# Designing a minibinder for a Chloroflexota cupin

The target is a cupin from Chloroflexota.

Target sequence: MIQKVEHGTIFPREDGKIIDEHFGVLNTKKDDFSLAHMFAPPAWREPAQIAEFDEVVIGVKGVLAVEADGQRIEVAAGESCLVGRGTRVIYSNASQDDQCEYWSLCMPAFRPERTKMEG

Starting minibinder: PVEKQKRLFEEVKEEFPNVYGIQFTEWKNAKGKTVYGVAVLADITVEKAKQLLGAKAADKVYFPQPDFIYVGEVFKTLEEVQEFIKKLRKVLSQ

Co-folded model of the target and the binder:
């Protein structure tokens, strides 16, 4: 079985981020992974979070910043970063001027109860 | 209450073939307040998207592909959602 998704379940965040979940609990009702297309405005910064899933972020356009364990990594188009479960991580747009676009793969699937946001 | 808004958004999708998706969601935010989110995926111009979101929203218009524009906003009341539905229909009719 193969399945193409052009867009999934889309929803906005109060901070201006838009999430388009192609696969995951909302669309496919499977719990083993989720894949979402992410769009973040200039200067966007999430509160620190600790998740019960591993997360791979894959850059598409602009630059995503990932801060954890006293380190900061920038993820540009074609690059990726693994954030292991239990890591206290802060995601942000590295740019004050440009939008940021990336994909997020979570294993197991994203669920609100699998992440604790400070803030 | 929210069922009415869901039905109105489905009517927009049925009436306007250049609208590929609309999601209307109700949730409690981190402060415990009920909020309402609307996200629209459509083939519309940047100018029309700015009409929907107003001047403060330019940074929340996304073009991942030539025929796809994402527009989203979060509202604090159903009255604001109803006003957004009216704006959406006006913009789509132009």
């Amino acid at each position: 079985m193969i399945q193409k998704v052009e867009h999934g379940t889309i929803f906005p965040r109060e901070d201006g981020k838009i999430i388009d979940e192609h696969f995951g609990v909302l669309n496919t009702k499977k719990d083993d992974f989720s894949l979402a297309h992410m769009f973040a405005p200039p200067a966007w910064r999430e509160p620190a979070q600790i998740a019960e899933f591993d997360e791979v972020v894959i850059g598409v356009k602009g630059v995503l910043a990932v801060e954890a364990d006293g380190q900061r990594i920038e993820v540009a188009a074609g690059e990726s970063c693994l954030v292991g479960r239990g890591t206290r991580v802060i995601y942000s747009n590295a740019s004050q001027d440009d939008q940021c676009e990336y994909w997020s793969l979570c294993m197991p699937a994203f669920r609100p109860e699998r992440t604790k946001m400070e803030g | 209450p929210v069922e009415k808004q869901k039905r109105l958004f489905e009517e927009v999708k049925e009436e306007f073939p250049n609208v590929y998706g609309i999601q209307f969601t109700e949730w409690k935010n981190a402060k415990g307040k009920t909020v309402y989110g609307v996200a629209v995926l459509a083939d519309i111009t940047v100018e029309k998207a700015k009409q929907l979101l107003g001047a403060k929203a330019a940074d929340k218009v996304y073009f991942p592909q030539p025929d796809f524009i994402y527009v989203g906003e979060v509202f604090k009341t159903l009255e604001e959602v109803q006003e957004f539905i009216k704006k959406l229909r006006k913009v789509l009719s132009q």

Every structure and effect on binding here is a computed estimate, not a measurement.

## Binder strands and the target's I10 and I18

Round 1 makes A58L/F63L in the binder, and predicted binding is far weaker than for the starting design, our first incumbent. Loop residue A58 only grazes the target's Q99, and F63, on strand 3, has no consistent partner. Yet the variant cannot be placed reliably on the target, which these sparse contacts do not explain.

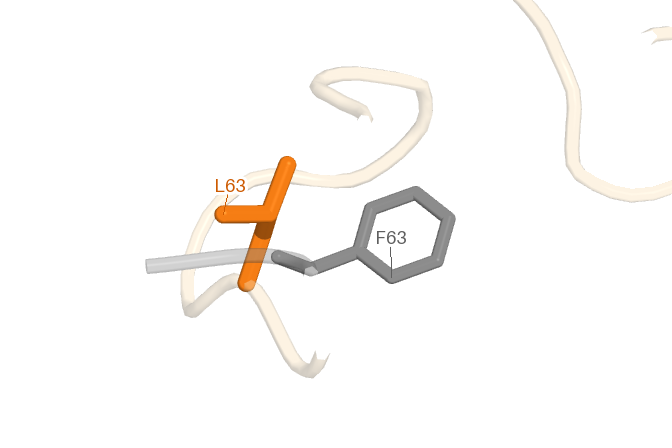
F63L overlaid on the earlier pose, with the old side chain gray, the new one orange, and no target residues (blue elsewhere) near enough to draw. Here and below, any dashes link polar atoms that lie close in one sampled model; some don't hold up in repeat predictions, and the text doesn't count them.

In round 2, L41R/D59P/E73K is predicted to benefit binding and becomes the incumbent. On binder strand 2, L41 rests against the target's H7. Arginine keeps that contact and reaches further across the target, touching I10, hydrogen bonding to the G8 backbone and forming a salt bridge with D20. Proline gives up D59's hold on target P42 and Q99, while position 73 still only brushes target P12.

Nearby binder residues rearrange too, with F63 settling against target I18. No single substitution can take the credit.

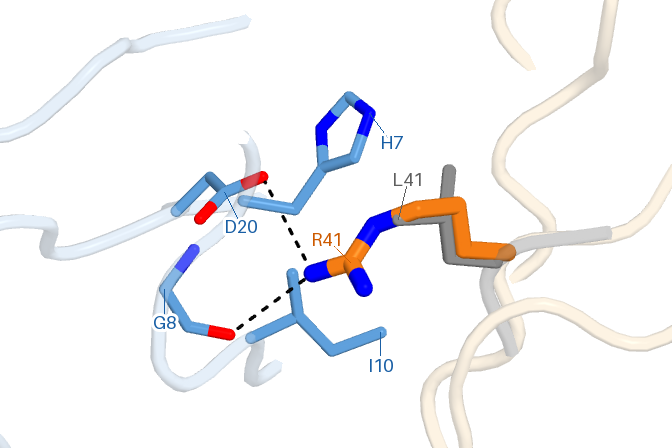
L41R with target residues H7, G8, I10 and D20.

Round 3's A39S/R41I/F63I substitutions sharply reduce predicted affinity, leaving no dependable pose. Serine puts a hydroxyl where the binder's A39 meets the target's nonpolar I10, F11 and P12, and I41 cannot form a salt bridge. The binder also loses the F63 ring, which now lies against target I18, F39, A40, P41 and Q99. Any of these changes could matter.

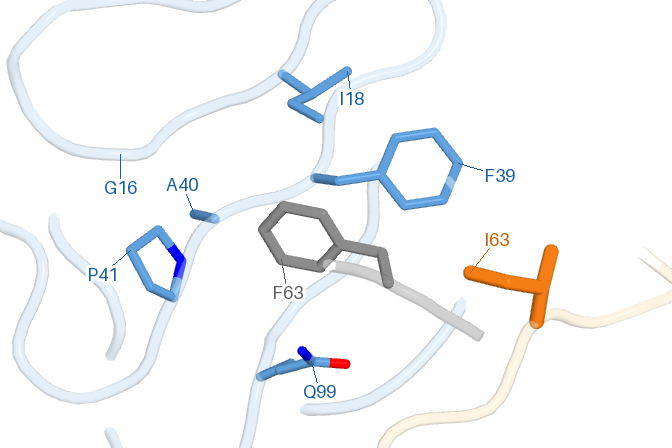
F63I overlaid on the earlier pose, with target I18, F39, A40, P41 and Q99.

Round 4 sets N29T/F63S against the incumbent: modelled binding is much weaker, with no clear placement. On binder strand 1, N29 hydrogen bonds to target E14, which the shorter threonine may not reach. Serine at 63 is small and polar, and probably covers little of the hydrophobic patch around target I18 and F39.

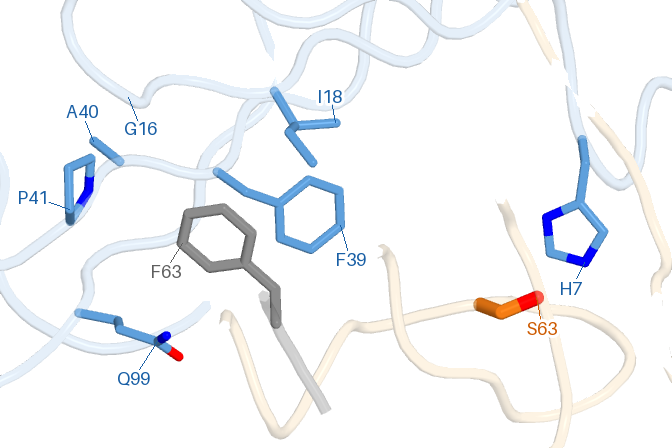
F63S overlaid on the earlier pose, with target residues including I18, F39 and P41.

In round 5, Q23F/Y70S is predicted to be very harmful to binding, and the pose becomes uncertain. The binder's Y70, on strand 4, suits a mixed surface: it lies against target I10, I18 and F39 while hydrogen bonding to target D20. Serine keeps a hydroxyl but has neither the ring nor the reach. Phenylalanine may also fit poorly where the binder's Q23 meets target T9 and I10.

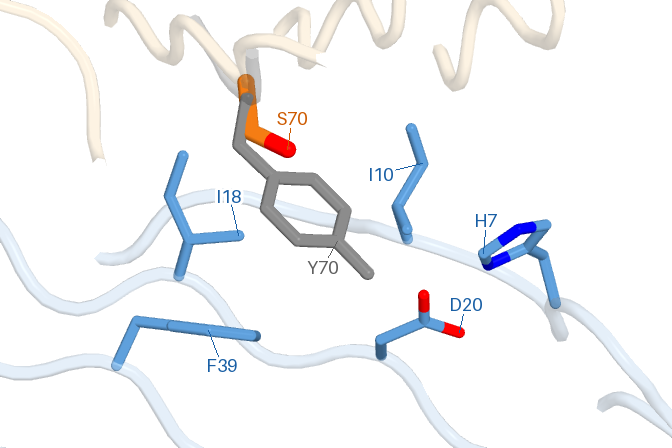
Y70S overlaid on the earlier pose, with target H7, I10, I18, D20 and F39.

## Around the target's G16 and F39

The V61E/Q65G substitutions of round 6 greatly reduce expected affinity, and no convincing complex emerges. In the binder, loop residue V61 touches target G16 and I18, and Q65 leans on target F39. Glutamate brings a charge to a largely nonpolar contact, while glycine removes a side chain and may loosen strand 3.

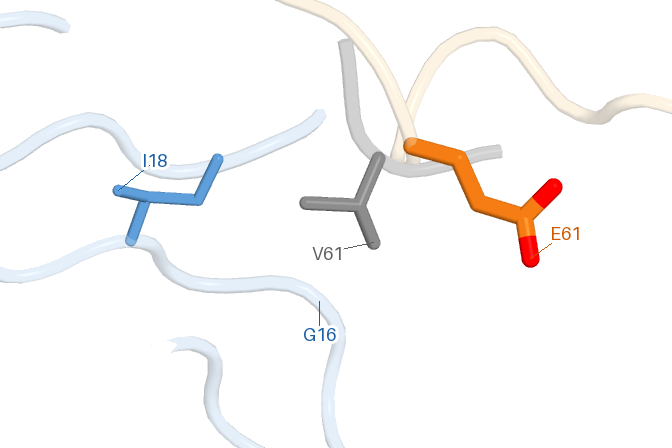
V61E with target G16 and I18.

Round 7 tries Q23F/V61I/F63A: far weaker predicted binding than the incumbent, without a settled pose. Isoleucine is a modest enlargement beside target G16 and I18, but alanine strips away the ring that meets target F39 and its neighbors. That loss is a plausible cause, though Q23F also adds bulk beside target T9 and I10.

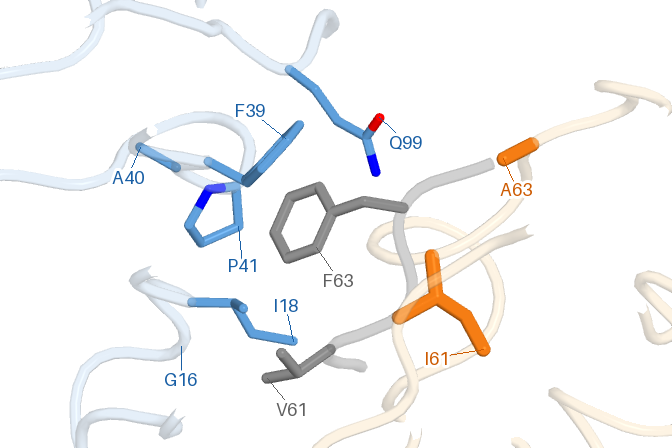
V61I/F63A overlaid on the earlier pose, with target residues including G16, I18 and F39.

For modelled binding, round 8's Q23M/F63L is very damaging, and the binder's position is left unresolved. Methionine removes the amide next to target T9 and I10. Leucine keeps binder position 63 hydrophobic, so the target's I18 and F39 may prefer a broad, flat ring, although the paired change prevents a firm conclusion.

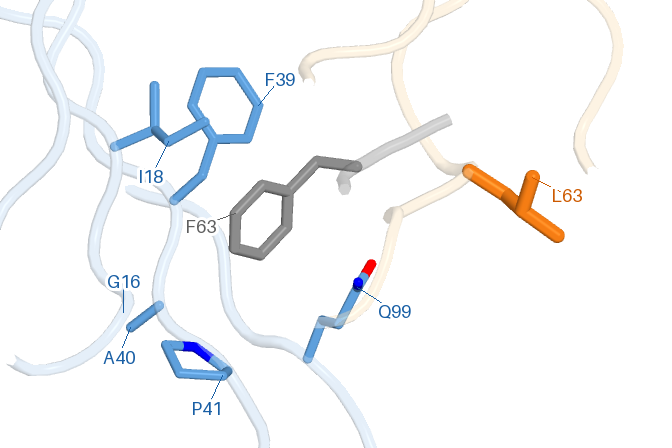
F63L overlaid on the earlier pose, with target I18, F39, A40, P41 and Q99.

Round 9's V61K/V71K/K73R substitutions cut predicted affinity steeply and yield no trustworthy pose. Lysines replace the binder's V61, which contacts target G16 and I18, and V71, which skims that same I18. Charge near this hydrophobic side chain may be costly. K73R preserves the charge at a marginal contact with target P12.

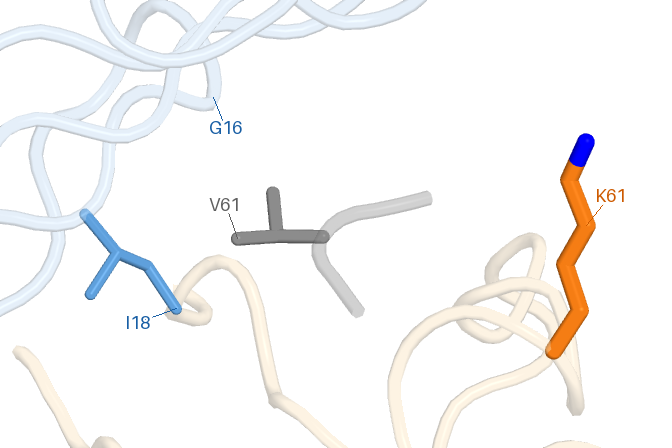
V61K overlaid on the earlier pose, with target G16 and I18.

## Along the target from H7 to G16

Round 10 compares A39L/R41H with the incumbent: computed binding is far weaker, with no reliable arrangement of the partners. The binder's A39 sits against target I10, F11 and P12, where leucine may be too bulky. Histidine, shorter than arginine and mostly neutral, is unlikely to keep the salt bridge to target D20.

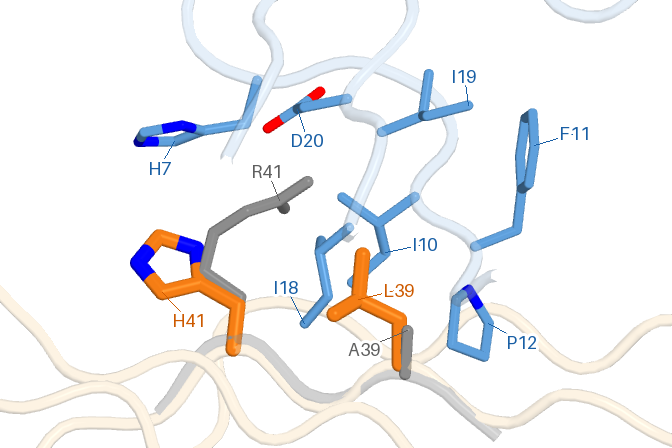
A39L/R41H overlaid on the earlier pose, with target residues including H7, I10, F11, P12 and D20.

In round 11, G21D/V61H is predicted to help binding and is carried forward. On binder strand 1, D21 lightly touches target G8 as well as the I10 that glycine grazed. H61 stays against target G16 but gives up valine's contact with target I18.

Meanwhile the binder's R41 loses its links to target G8, I10 and D20, keeping H7. The contacts do not explain the gain, but they suggest that the salt bridge is dispensable.

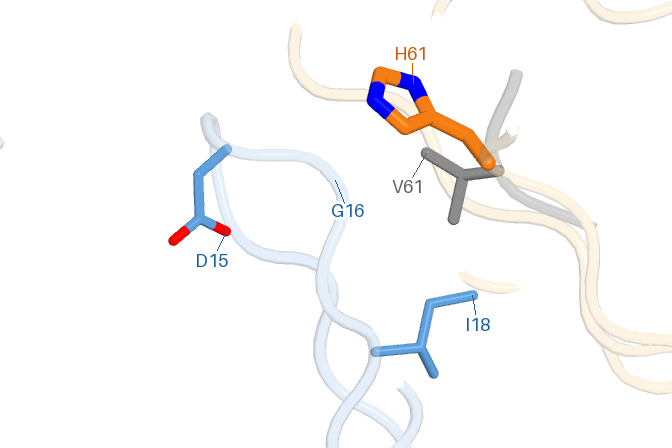
V61H with target D15, G16 and I18.

The N29K/R41M/Q65N substitutions in round 12 greatly lower predicted affinity. Several new contacts look attractive: the binder's K29 replaces a hydrogen bond to target E14 with a salt bridge, M41 reaches target I10 as well as H7, and D21 hydrogen bonds to that histidine. However, the shorter N65 leaves target F39, and the binder's A39 and F68 lose target F11 and H7, respectively. Those losses may outweigh the additions.

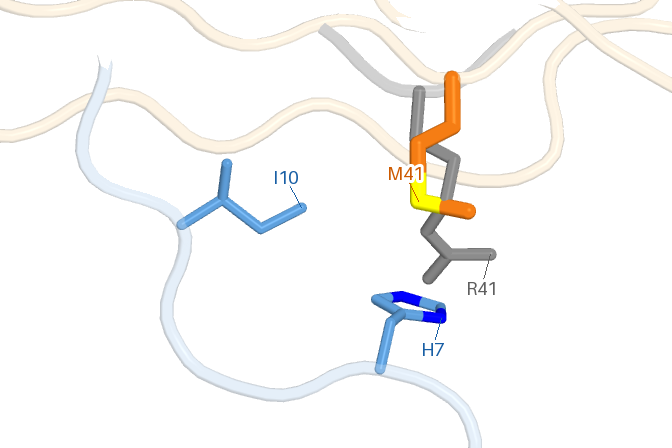
R41M with target H7 and I10.

Round 13 tests A39L/V71R: predicted binding is much weaker than the incumbent's, and no pose is well defined. Leucine may again crowd target I10, F11 and P12, while arginine puts a long, charged side chain where valine only skirted target I18. Their effects cannot be separated.

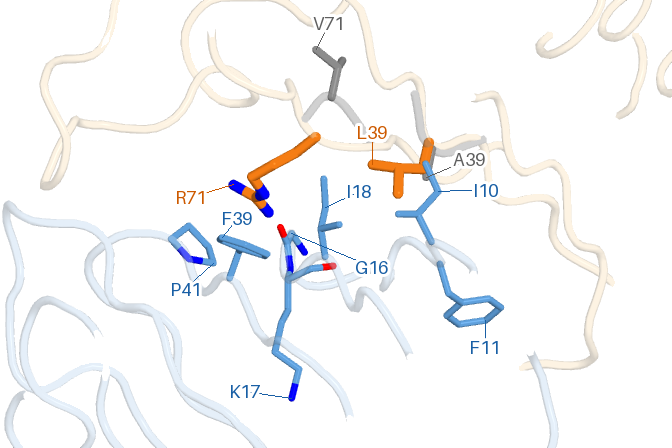
A39L/V71R overlaid on the earlier pose, with target residues including I10, F11, K17 and I18.

For binding, round 14's F68L/V74H is expected to be highly detrimental, with the docking left in doubt. Both positions lie on binder strand 4, where F68 meets target H7 and V74 nestles against target P12, R13 and E14. Leucine removes an aromatic surface, and the larger, more polar histidine may not fit valine's place.

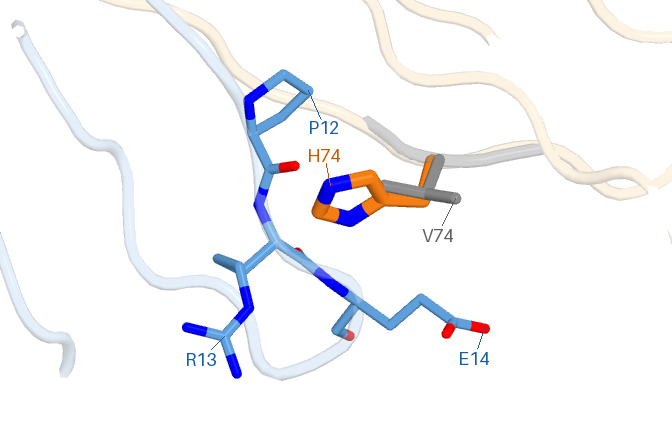
V74H overlaid on the earlier pose, with target P12, R13 and E14.

## The target's F39 to P42, Q99 and E101

Round 15's R41L/P59D substitutions greatly enhance predicted affinity, giving a new incumbent. Both restore starting residues. The binder's L41 covers target I10 as well as H7, and D59, where proline had no lasting contact, meets target P42 and makes a backbone hydrogen bond with target Q99. Proline lacks a backbone NH and restricts loop shape, so removing it may help the loop settle.

Elsewhere, the binder's H61 gains a backbone-to-backbone hydrogen bond with target G16, and Q23 bonds to the target backbone at G8 and I10. Binder N29 and A39 release target E14 and F11, respectively. Since the opposite substitutions were part of round 2's gain, their value may depend on the surrounding sequence.

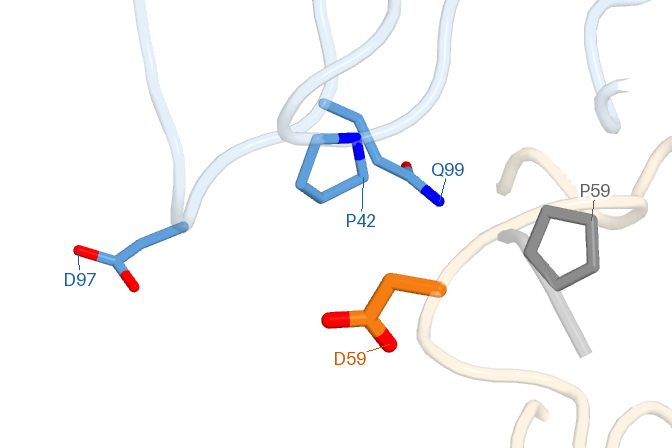
P59D with target P42, D97 and Q99, the old binder overlaid on the new pose.

Round 16 puts K60L/F63P against the incumbent: far weaker in the prediction. The binder shifts, position 60 trades target P41 for F39, and P63 holds none of the ring's contacts. The binder's D59 also leaves target P42, and H61 parts from target G16. Proline may distort strand 3 and the loop before it.

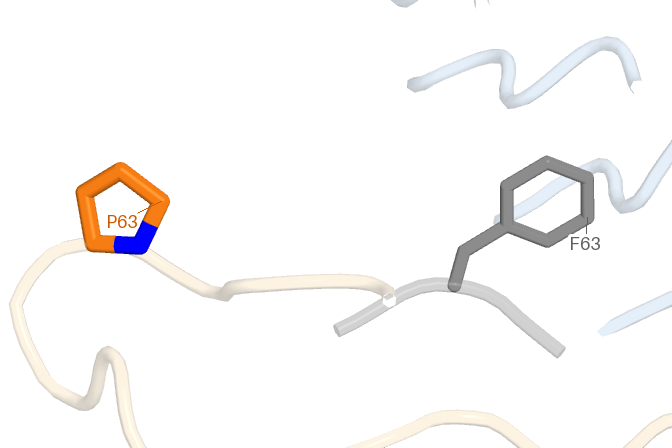
F63P with the old binder overlaid on the new pose and no target residue near enough to draw.

In round 17, F63V/F68L is computed to harm binding severely. The binder's V63 still touches target I18 and F39 but no longer reaches A40, P41 or Q99, and binder Q65 loses its hydrogen bond to target E101. Position 68 goes from no regular contact to brushing target H7, so the smaller footprint at 63 seems the likelier cause.

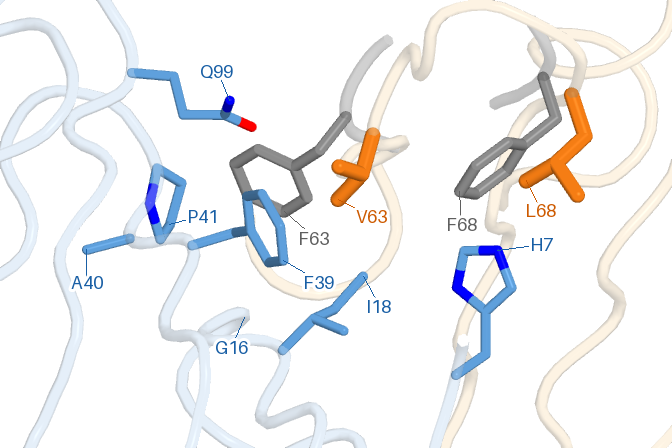
F63V/F68L with target residues including H7, I18, F39, P41 and Q99.

Round 18's Q23R/Q65R substitutions strongly reduce predicted affinity. The binder's R65 stays on target F39 and turns the hydrogen bond with target E101 into a salt bridge. R23 touches target T9 and I10 but forfeits glutamine's bonds to the target backbone. Although contact with target E14 returns, binder L41 and D59 lose target I10 and P42, and H61 loses its backbone bond to target G16. The new charge pair apparently cannot make up for the poorer fit.

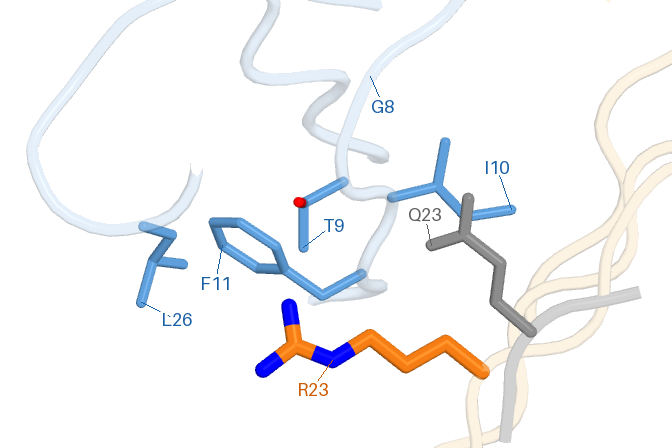
Q23R with target G8, T9, I10, F11 and L26.

## What this cupin wants from a binder

The best design is the one from round 15. It differs from the start by G21D/V61H/E73K and is predicted to bind far more strongly, with a confidently modelled interface.

Final sequence: PVEKQKRLFEEVKEEFPNVYDIQFTEWKNAKGKTVYGVAVLADITVEKAKQLLGAKAADKHYFPQPDFIYVGKVFKTLEEVQEFIKKLRKVLSQ

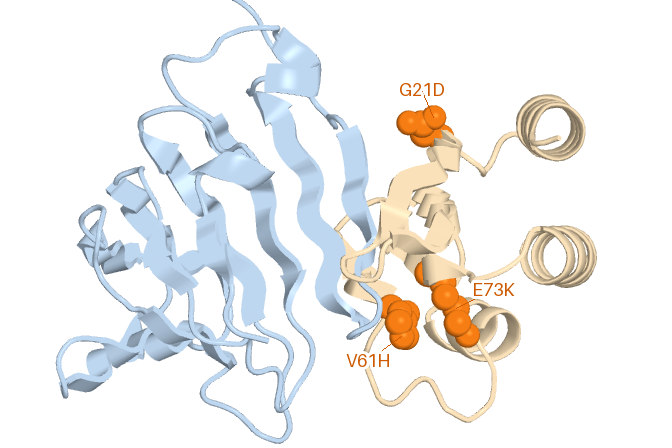
The final complex, with the target pale blue, the binder pale orange and the G21D/V61H/E73K side chains as orange spheres.

The predictions favor aromatic side chains over the target's I18 and F39. The binder's F63 extends from there to target A40, P41 and Q99, while Y70 also covers target I10 and hydrogen bonds to target D20. Around these, they favor nonpolar binder residues of the right size: a small A39 at target I10, L41 at target H7 and I10, and a compact V74 along target P12 to E14.

The favored polar contacts largely involve backbone. The binder's Q23 bonds to target G8 and I10, H61 pairs with target G16, and D59 and Y62 bond to target Q99. Glutamine at binder position 65 is long enough to meet both F39 and E101 on the target.

The predictions disfavor designs that lose the ring at binder position 63 or 70, put a bulkier or polar residue at 39 or 74, replace glutamine at 23 or 65, or carry a full charge at 61 or 71. An added salt bridge is no guarantee of a predicted gain. Because every round combines substitutions, these preferences for individual positions remain inferences.